Scientist: The target is the 16S/18S rRNA aminocarboxypropyltransferase Tsr3 C-terminal domain-containing protein from Chlamydiota.

Target sequence: MHTFPPTVIIRHRKENLKKCSLRGLEKKENFLFFTYPLKNPLPNLNNYICLSMEGPPLTSEDKDKGLILLDGTWALAQKMEKQIPPGVEKRSIPSNYITAYPRRQTGCIDPQKGLASIEALYVAFHILQRENKDLLDSYYWKELFLKSNF

Starting minibinder: NSSSAAAELEAELAALFQQVLRYLDSLEYIKEEIKKLRESGNEEEVEYLEEFAERVIVRIRQNLRRMRRLQRELEEERRKNQ

In silico complex, binder last:
């Protein structure tokens, strides 16, 4: 049993799995992956928060909360947020972190919208005082990201 | 509203300064990586790292401007408590 609830990742069906920054986490027992649109009901999300561009900044006061991460483009993530029960509070990642992911290659520039999914997960675990060393093992831009933020 | 406000300003200033130091270390790392990539002919990644470094420099400037504003606020708070 872990000291905090498993991390729930909801991935949009249209998301290209070969380019997924979260690759490899499917094997870990403390991560639960779901595909949007949902075919199965979500687990009980009491005592969970959802990482979002909206809401107050995540702090260590949330250290015992479960995390929901919506893995998709900004537009798809907004759509997926509507499926989260309204009692689940939202938290944002503080804006002082700089992404190392080259977003210009998508043809849609969104420099204010934040981090790649794996970067957001890493920062969230850092703020929540959770062990996060192995999260970046398969992230090509790991060193650039760590050197710039930590 | 008194010494607590000053302590919050002091903590924010210290955090911004530490972030500037991390950014400077990042620029040194980027400089060394660019040298390696140019020697191997990897010009596409060189261009990306140069662009990234410019974003880091912008962040440093933003932090320095924020720190100057907070320093003036801190001086004002300390004057109120004297």
């Amino acid at each position: 049993m872990h000291t905090f609830p498993p991390t729930v990742i909801i991935r949009h069906r249209k998301e290209n799995l070969k380019k997924c920054s979260l690759r490899g986490l499917e094997k870990k027992e403390n991560f639960l992956f779901f595909t949007y649109p949902l075919k199965n009901p979500l687990p009980n999300l009491n005592n969970y928060i959802c990482l979002s561009m909206e809401g107050p900044p995540l702090t260590s006061e949330d250290k015992d909360k479960g995390l929901i991460l919506l893995d998709g483009t900004w537009a798809l993530a907004q759509k997926m947020e509507k499926q989260i029960p309204p009692g689940v509070e939202k938290r944002s990642i503080p804006s002082n972190y700089i992404t190392a992911y080259p977003r210009r290659q998508t043809g849609c520039i969104d420099p204010q919208k934040g981090l790649a999914s794996i970067e957001a997960l890493y920062v969230a675990f850092h703020i929540l005082q959770r062990e996060n060393k192995d999260l970046l093992d398969s992230y090509y831009w790991k060193e650039l990201f760590l050197k710039s933020n930590f | 509203n008194s010494s607590s406000a000053a302590a919050e300003l002091e903590a924010e200033l210290a955090a911004l300064f530490q972030q500037v130091l991390r950014y400077l270390d990042s620029l040194e790392y980027i400089k060394e990586e660019i040298k390696k990539l140019r020697e191997s002919g990897n010009e596409e990644e060189v261009e990306y790292l140069e662009e990234f470094a410019e974003r880091v420099i912008v962040r440093i400037r933003q932090n320095l401007r924020r720190m100057r504003r907070l320093q003036r606020e801190l001086e004002e708070e300390r004057r109120k408590n004297q």

Every structure and outcome here is predicted, and none comes from measurement. What does Y29A/E51P do to the binder?

Colleague: Predicted affinity is far lower, so the starting sequence remains the working design. Y29 on binder helix 1 lies against target E143, L144 and K147, while E51 on helix 2 forms a salt bridge with target R104. The mutant cannot be placed reliably. Losing the ring, losing the charge or disrupting the helix with proline could each be responsible.

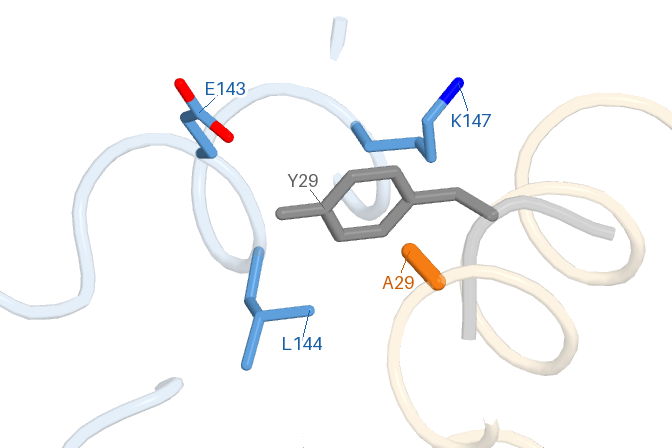
Binder Y29A, with the old side chain gray, the new one orange, and target E143, L144 and K147 blue. These views use one predicted model apiece and draw its polar contacts as dashes; the text follows the consensus of the predictions, so the two can differ.

Scientist: What about S26R/L49V?

Colleague: This mutant has much lower predicted affinity and is dropped. Binder S26 hydrogen-bonds to target S148, and binder L49 rests on target L144. No dependable complex emerges afterward. Arginine may crowd a small space, while valine may shorten a useful hydrophobic reach.

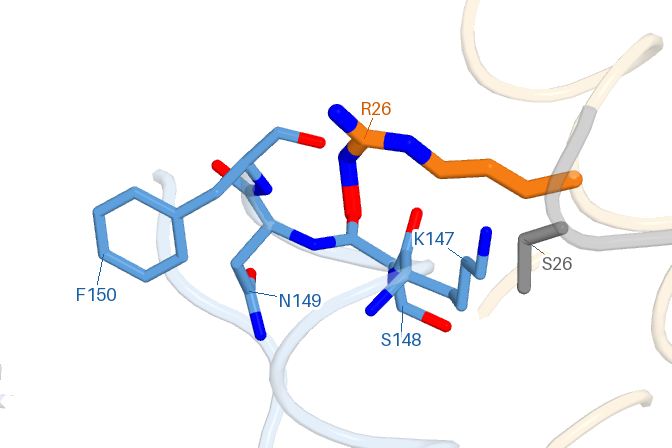
Binder S26R beside target K147, S148, N149 and F150.

Scientist: And Y23H/F52M?

Colleague: Far lower predicted affinity rules it out. Binder Y23 only grazes target N96 and S148, but F52 on helix 2 nestles among target I98, A100, L144 and S148. The new contacts are uncertain, though flexible methionine may be a poor substitute for a flat ring.

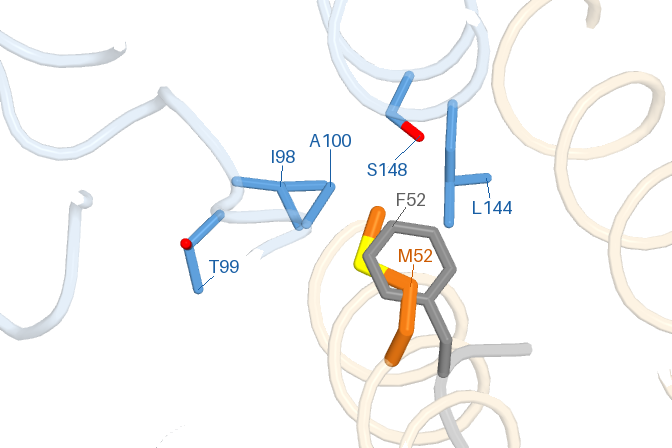
Binder F52M among target I98, A100, L144 and S148.

Scientist: How does Y29W fare?

Colleague: Predicted affinity is higher, and this becomes the working design. Tryptophan meets the same target residues as tyrosine: E143, L144 and K147. Its broader ring probably covers the leucine and the carbon stems of the charged residues better. Elsewhere, binder Y48 gains contact with target L144, although binder R55 comes near the like-charged target R103.

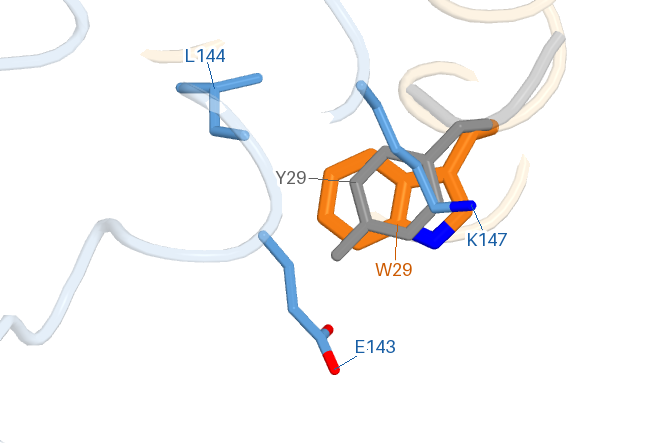
Binder Y29W against target E143, L144 and K147.

Scientist: What happens with I30V/R59A?

Colleague: It is much lower in predicted affinity, so neither mutation stays. Binder I30 touches target L144. Binder R59, on helix 2, hydrogen-bonds to the backbone of target N96 and Y97 and leans on I98. The mutant has no trustworthy placement, plausibly because alanine cannot supply those bonds, though the smaller valine may contribute.

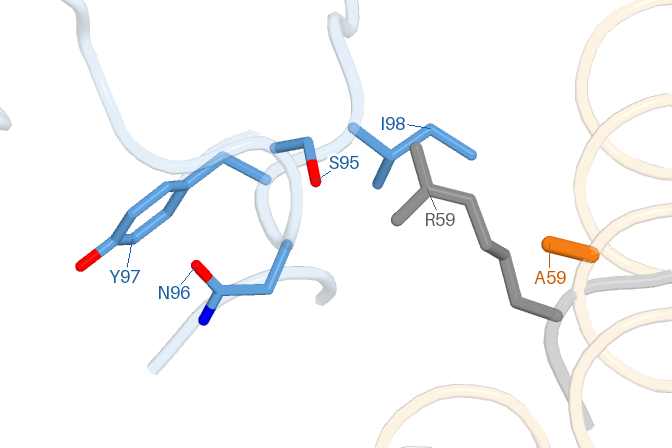
Binder R59A near target N96, Y97 and I98.

Scientist: What does Y23F/F52L give?

Colleague: Predicted affinity is far lower, and the working design stands. Binder position 23 loses a hydroxyl at the fringe of the interface, and position 52 loses its ring between target I98 and L144. The new arrangement is unresolved, but since leucine is also nonpolar, hydrophobicity alone may not suffice at 52.

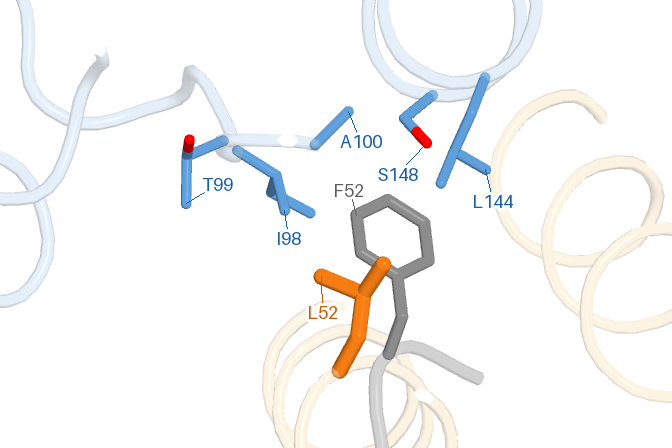
Binder F52L among target I98, A100, L144 and S148.

Scientist: And E47D/F52V, both on helix 2?

Colleague: That pair is discarded, with much lower predicted affinity. Binder E47 forms a salt bridge with target R104, which the shorter aspartate might not reach, and valine would fill less of the space binder F52 occupies. Both ideas are inferences, as no convincing complex is predicted.

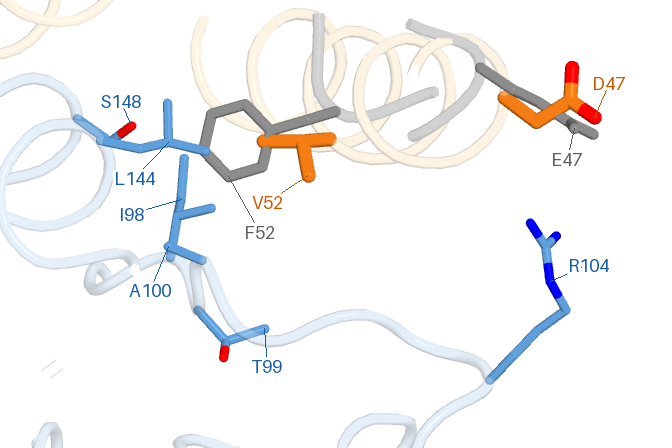
Binder E47D/F52V with target I98, A100, R104, L144 and S148.

Scientist: How about Y23A/R59Y?

Colleague: Again predicted affinity is far lower, and nothing carries forward. The mutant's position on the target is unclear. Tyrosine probably cannot reproduce the bonds from binder R59 to the target's N96 and Y97 backbone, although removing the binder's Y23 ring could also matter.

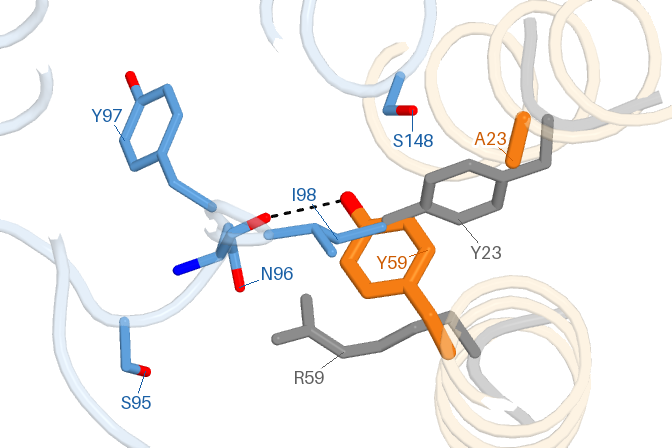
Binder Y23A/R59Y near target N96, Y97, I98 and S148.

Scientist: What comes of Q18R/Y48H?

Colleague: It gives higher predicted affinity, and both mutations join the working design. Binder H48 retains tyrosine's hydrogen bond to the target A100 backbone and its packing with P102 and W141, while giving up L144. Binder L49 now reaches target W141, binder F52 reaches target T99, and binder R55 is no longer close to target R103. The smaller ring may let helix 2 settle better. Position 18 has no lasting target contact either way, but its contribution cannot be separated.

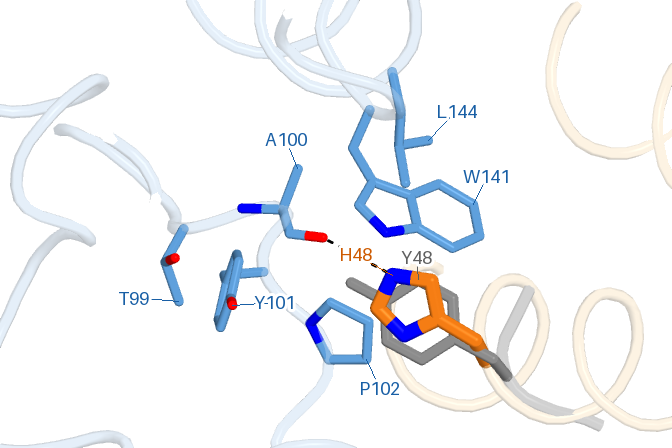
Binder Y48H beside target A100, P102, W141 and L144.

Scientist: What about F52L/R55K?

Colleague: Predicted affinity ends up much lower, so both are left behind. Binder F52 sits between the target's I98–A100 loop and its L144 helix, and binder R55 hydrogen-bonds to the target T99 backbone. With no reliable complex to inspect, the missing ring and lysine's different bonding geometry are both suspects.

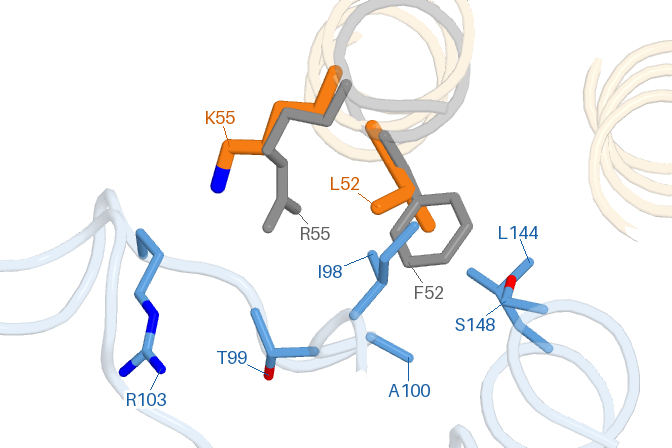
Binder F52L/R55K with target I98, T99, A100, R103 and L144.

Scientist: And H48Q?

Colleague: On its own it makes predicted affinity far lower, so histidine stays. Glutamine still touches target P102 and W141 but loses the hydrogen bond to the A100 backbone. Binder E45 also loses its packing with target W141, and binder R59 its bond to the target N96 backbone, which binder Q19 picks up. A rigid ring seems to hold the polar group at 48 in place better than a flexible amide side chain does.

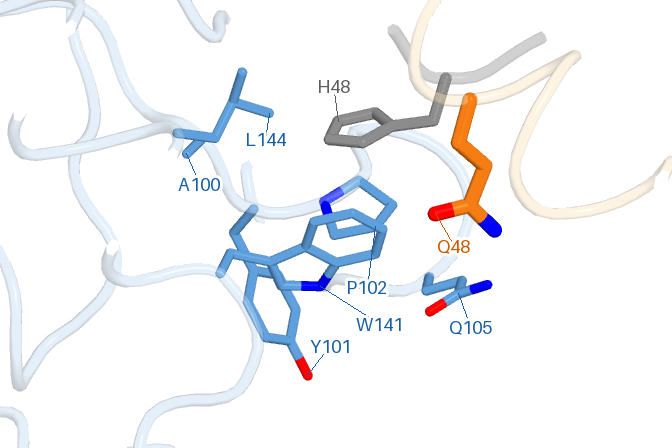
Binder H48Q beside target A100, P102 and W141.

Scientist: How does A7R/E8R/S26A/F52H turn out?

Colleague: Its predicted affinity is higher, making it the working design. Binder H52 keeps a ring against target I98, A100 and L144 and adds hydrogen bonds to S148 and the T99 backbone. Binder position 26 gives up its bond to target S148 and, as alanine, touches K147. Histidine may suit this partly polar site by taking over serine's partner. Binder positions 7 and 8 make no persistent target contact before or after, and no single mutation can be credited.

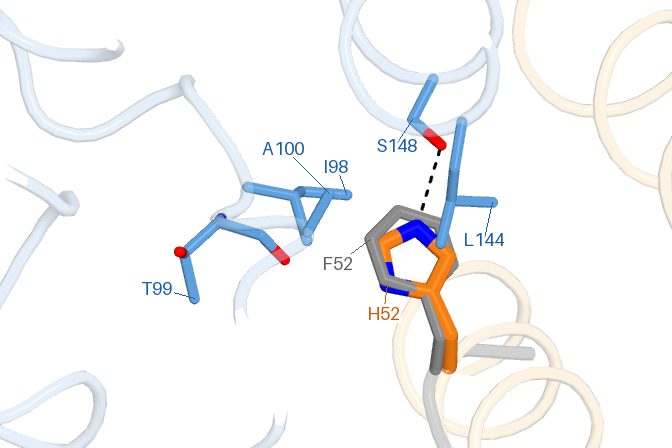
Binder F52H among target I98, T99, A100, L144 and S148.

Scientist: What does A26E/H48V do?

Colleague: Predicted affinity is much lower, leaving the working design unchanged. Valine at binder 48 has neither a ring for target P102 and W141 nor a polar side chain for the A100 backbone. Glutamate may be too bulky where binder A26 meets target K147, despite the complementary charge. The mutant's own contacts cannot be assigned reliably.

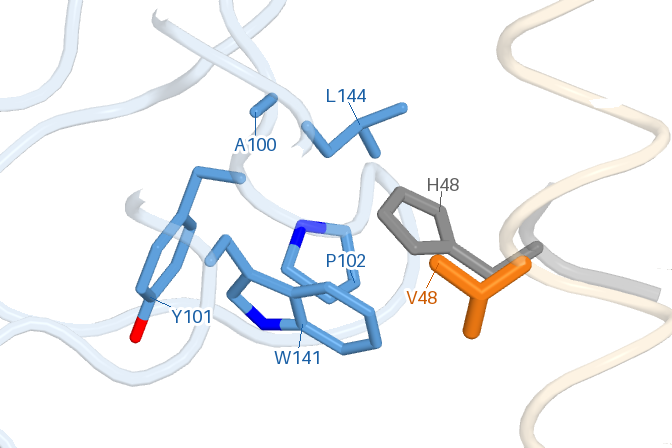
Binder H48V, laid onto the earlier design's pose, near target A100, P102 and W141.

Scientist: And W29V/H48D?

Colleague: With far lower predicted affinity, it is set aside. No clear binding arrangement appears. Valine would cover less of target E143, L144 and K147 than tryptophan does, and aspartate would put a negative charge where binder H48 meets target P102, W141 and the A100 backbone. Either could be costly.

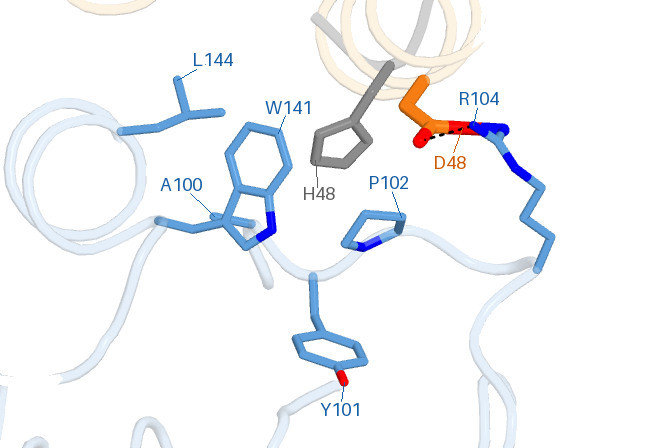
Binder H48D near target A100, P102, R104 and W141.

Scientist: What happens with K35E/E45D?

Colleague: Predicted affinity comes out higher, and the working design takes both. Binder D45, on helix 2, keeps the hydrogen bond to target Y140 and the contact with W141, but no longer lies against Y140. Position 35 on helix 1 has no consistent target contact in either form. The contacts do not explain this gain.

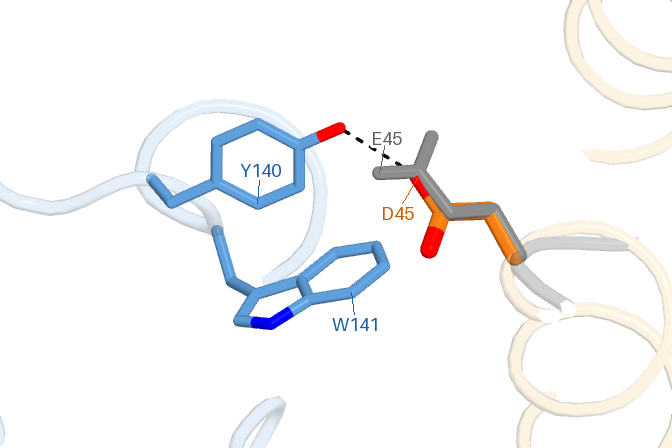
Binder E45D beside target Y140 and W141.

Scientist: How about L21A/R22E/D45M/E51D?

Colleague: The result is far lower predicted affinity, and none is kept. Binder R22 hydrogen-bonds to the target N149 backbone and rests against N149 and F150, all of which glutamate loses. Binder M45 touches target Y140 and W141 without the hydrogen bond, and binder D51 loses the salt bridge to target R104. Binder position 21 stays off the interface, while R59 gains packing with target N96. The lost polar contacts plausibly add up, but their shares are unknown.

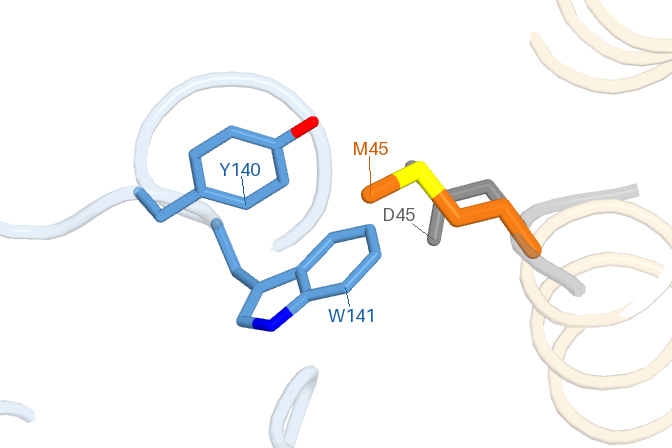
Binder D45M beside target Y140 and W141.

Scientist: Which design is best overall?

Colleague: The one carrying A7R/E8R/Q18R/S26A/Y29W/K35E/E45D/Y48H/F52H, whose predicted affinity is far higher than the starting design's and whose interface is modelled with confidence.

Final sequence: NSSSAARRLEAELAALFRQVLRYLDALEWIKEEIEKLRESGNEEDVEHLEEHAERVIVRIRQNLRRMRRLQRELEEERRKNQ

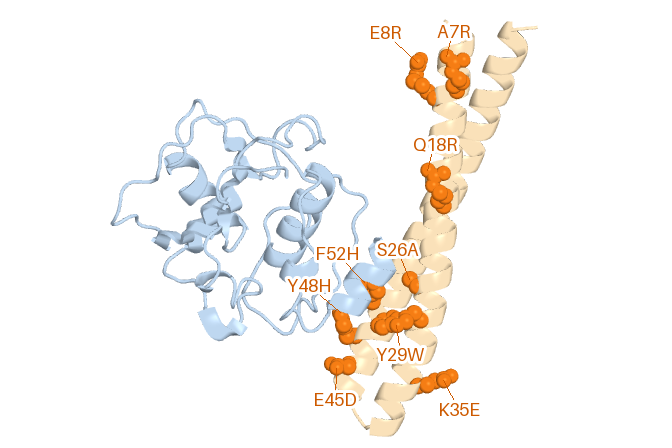
The whole final complex, with the target pale blue, the binder pale orange, and side chains that differ from the start as orange spheres.

Scientist: So what does this target want from a binder?

Colleague: The predictions favor rings at binder positions 29, 48 and 52. Tryptophan at 29 covers the target helix around L144. Histidines at 48 and 52 combine packing with hydrogen bonds to the target loop backbone, at A100 and T99 respectively.

Around these, the favored binder has a small residue at 26 and keeps the hydrophobic I30 and L49. Its arginines at 22, 55 and 59 reach target backbone, its D45 bonds to target Y140, and its glutamates at 47 and 51 pair with target R104.

The predictions argue against removing those rings, placing long charged residues at 26, putting proline in helix 2 or stripping away the surrounding polar contacts. Only Y29W and H48Q appear as single mutations, so the other preferences are more tentative.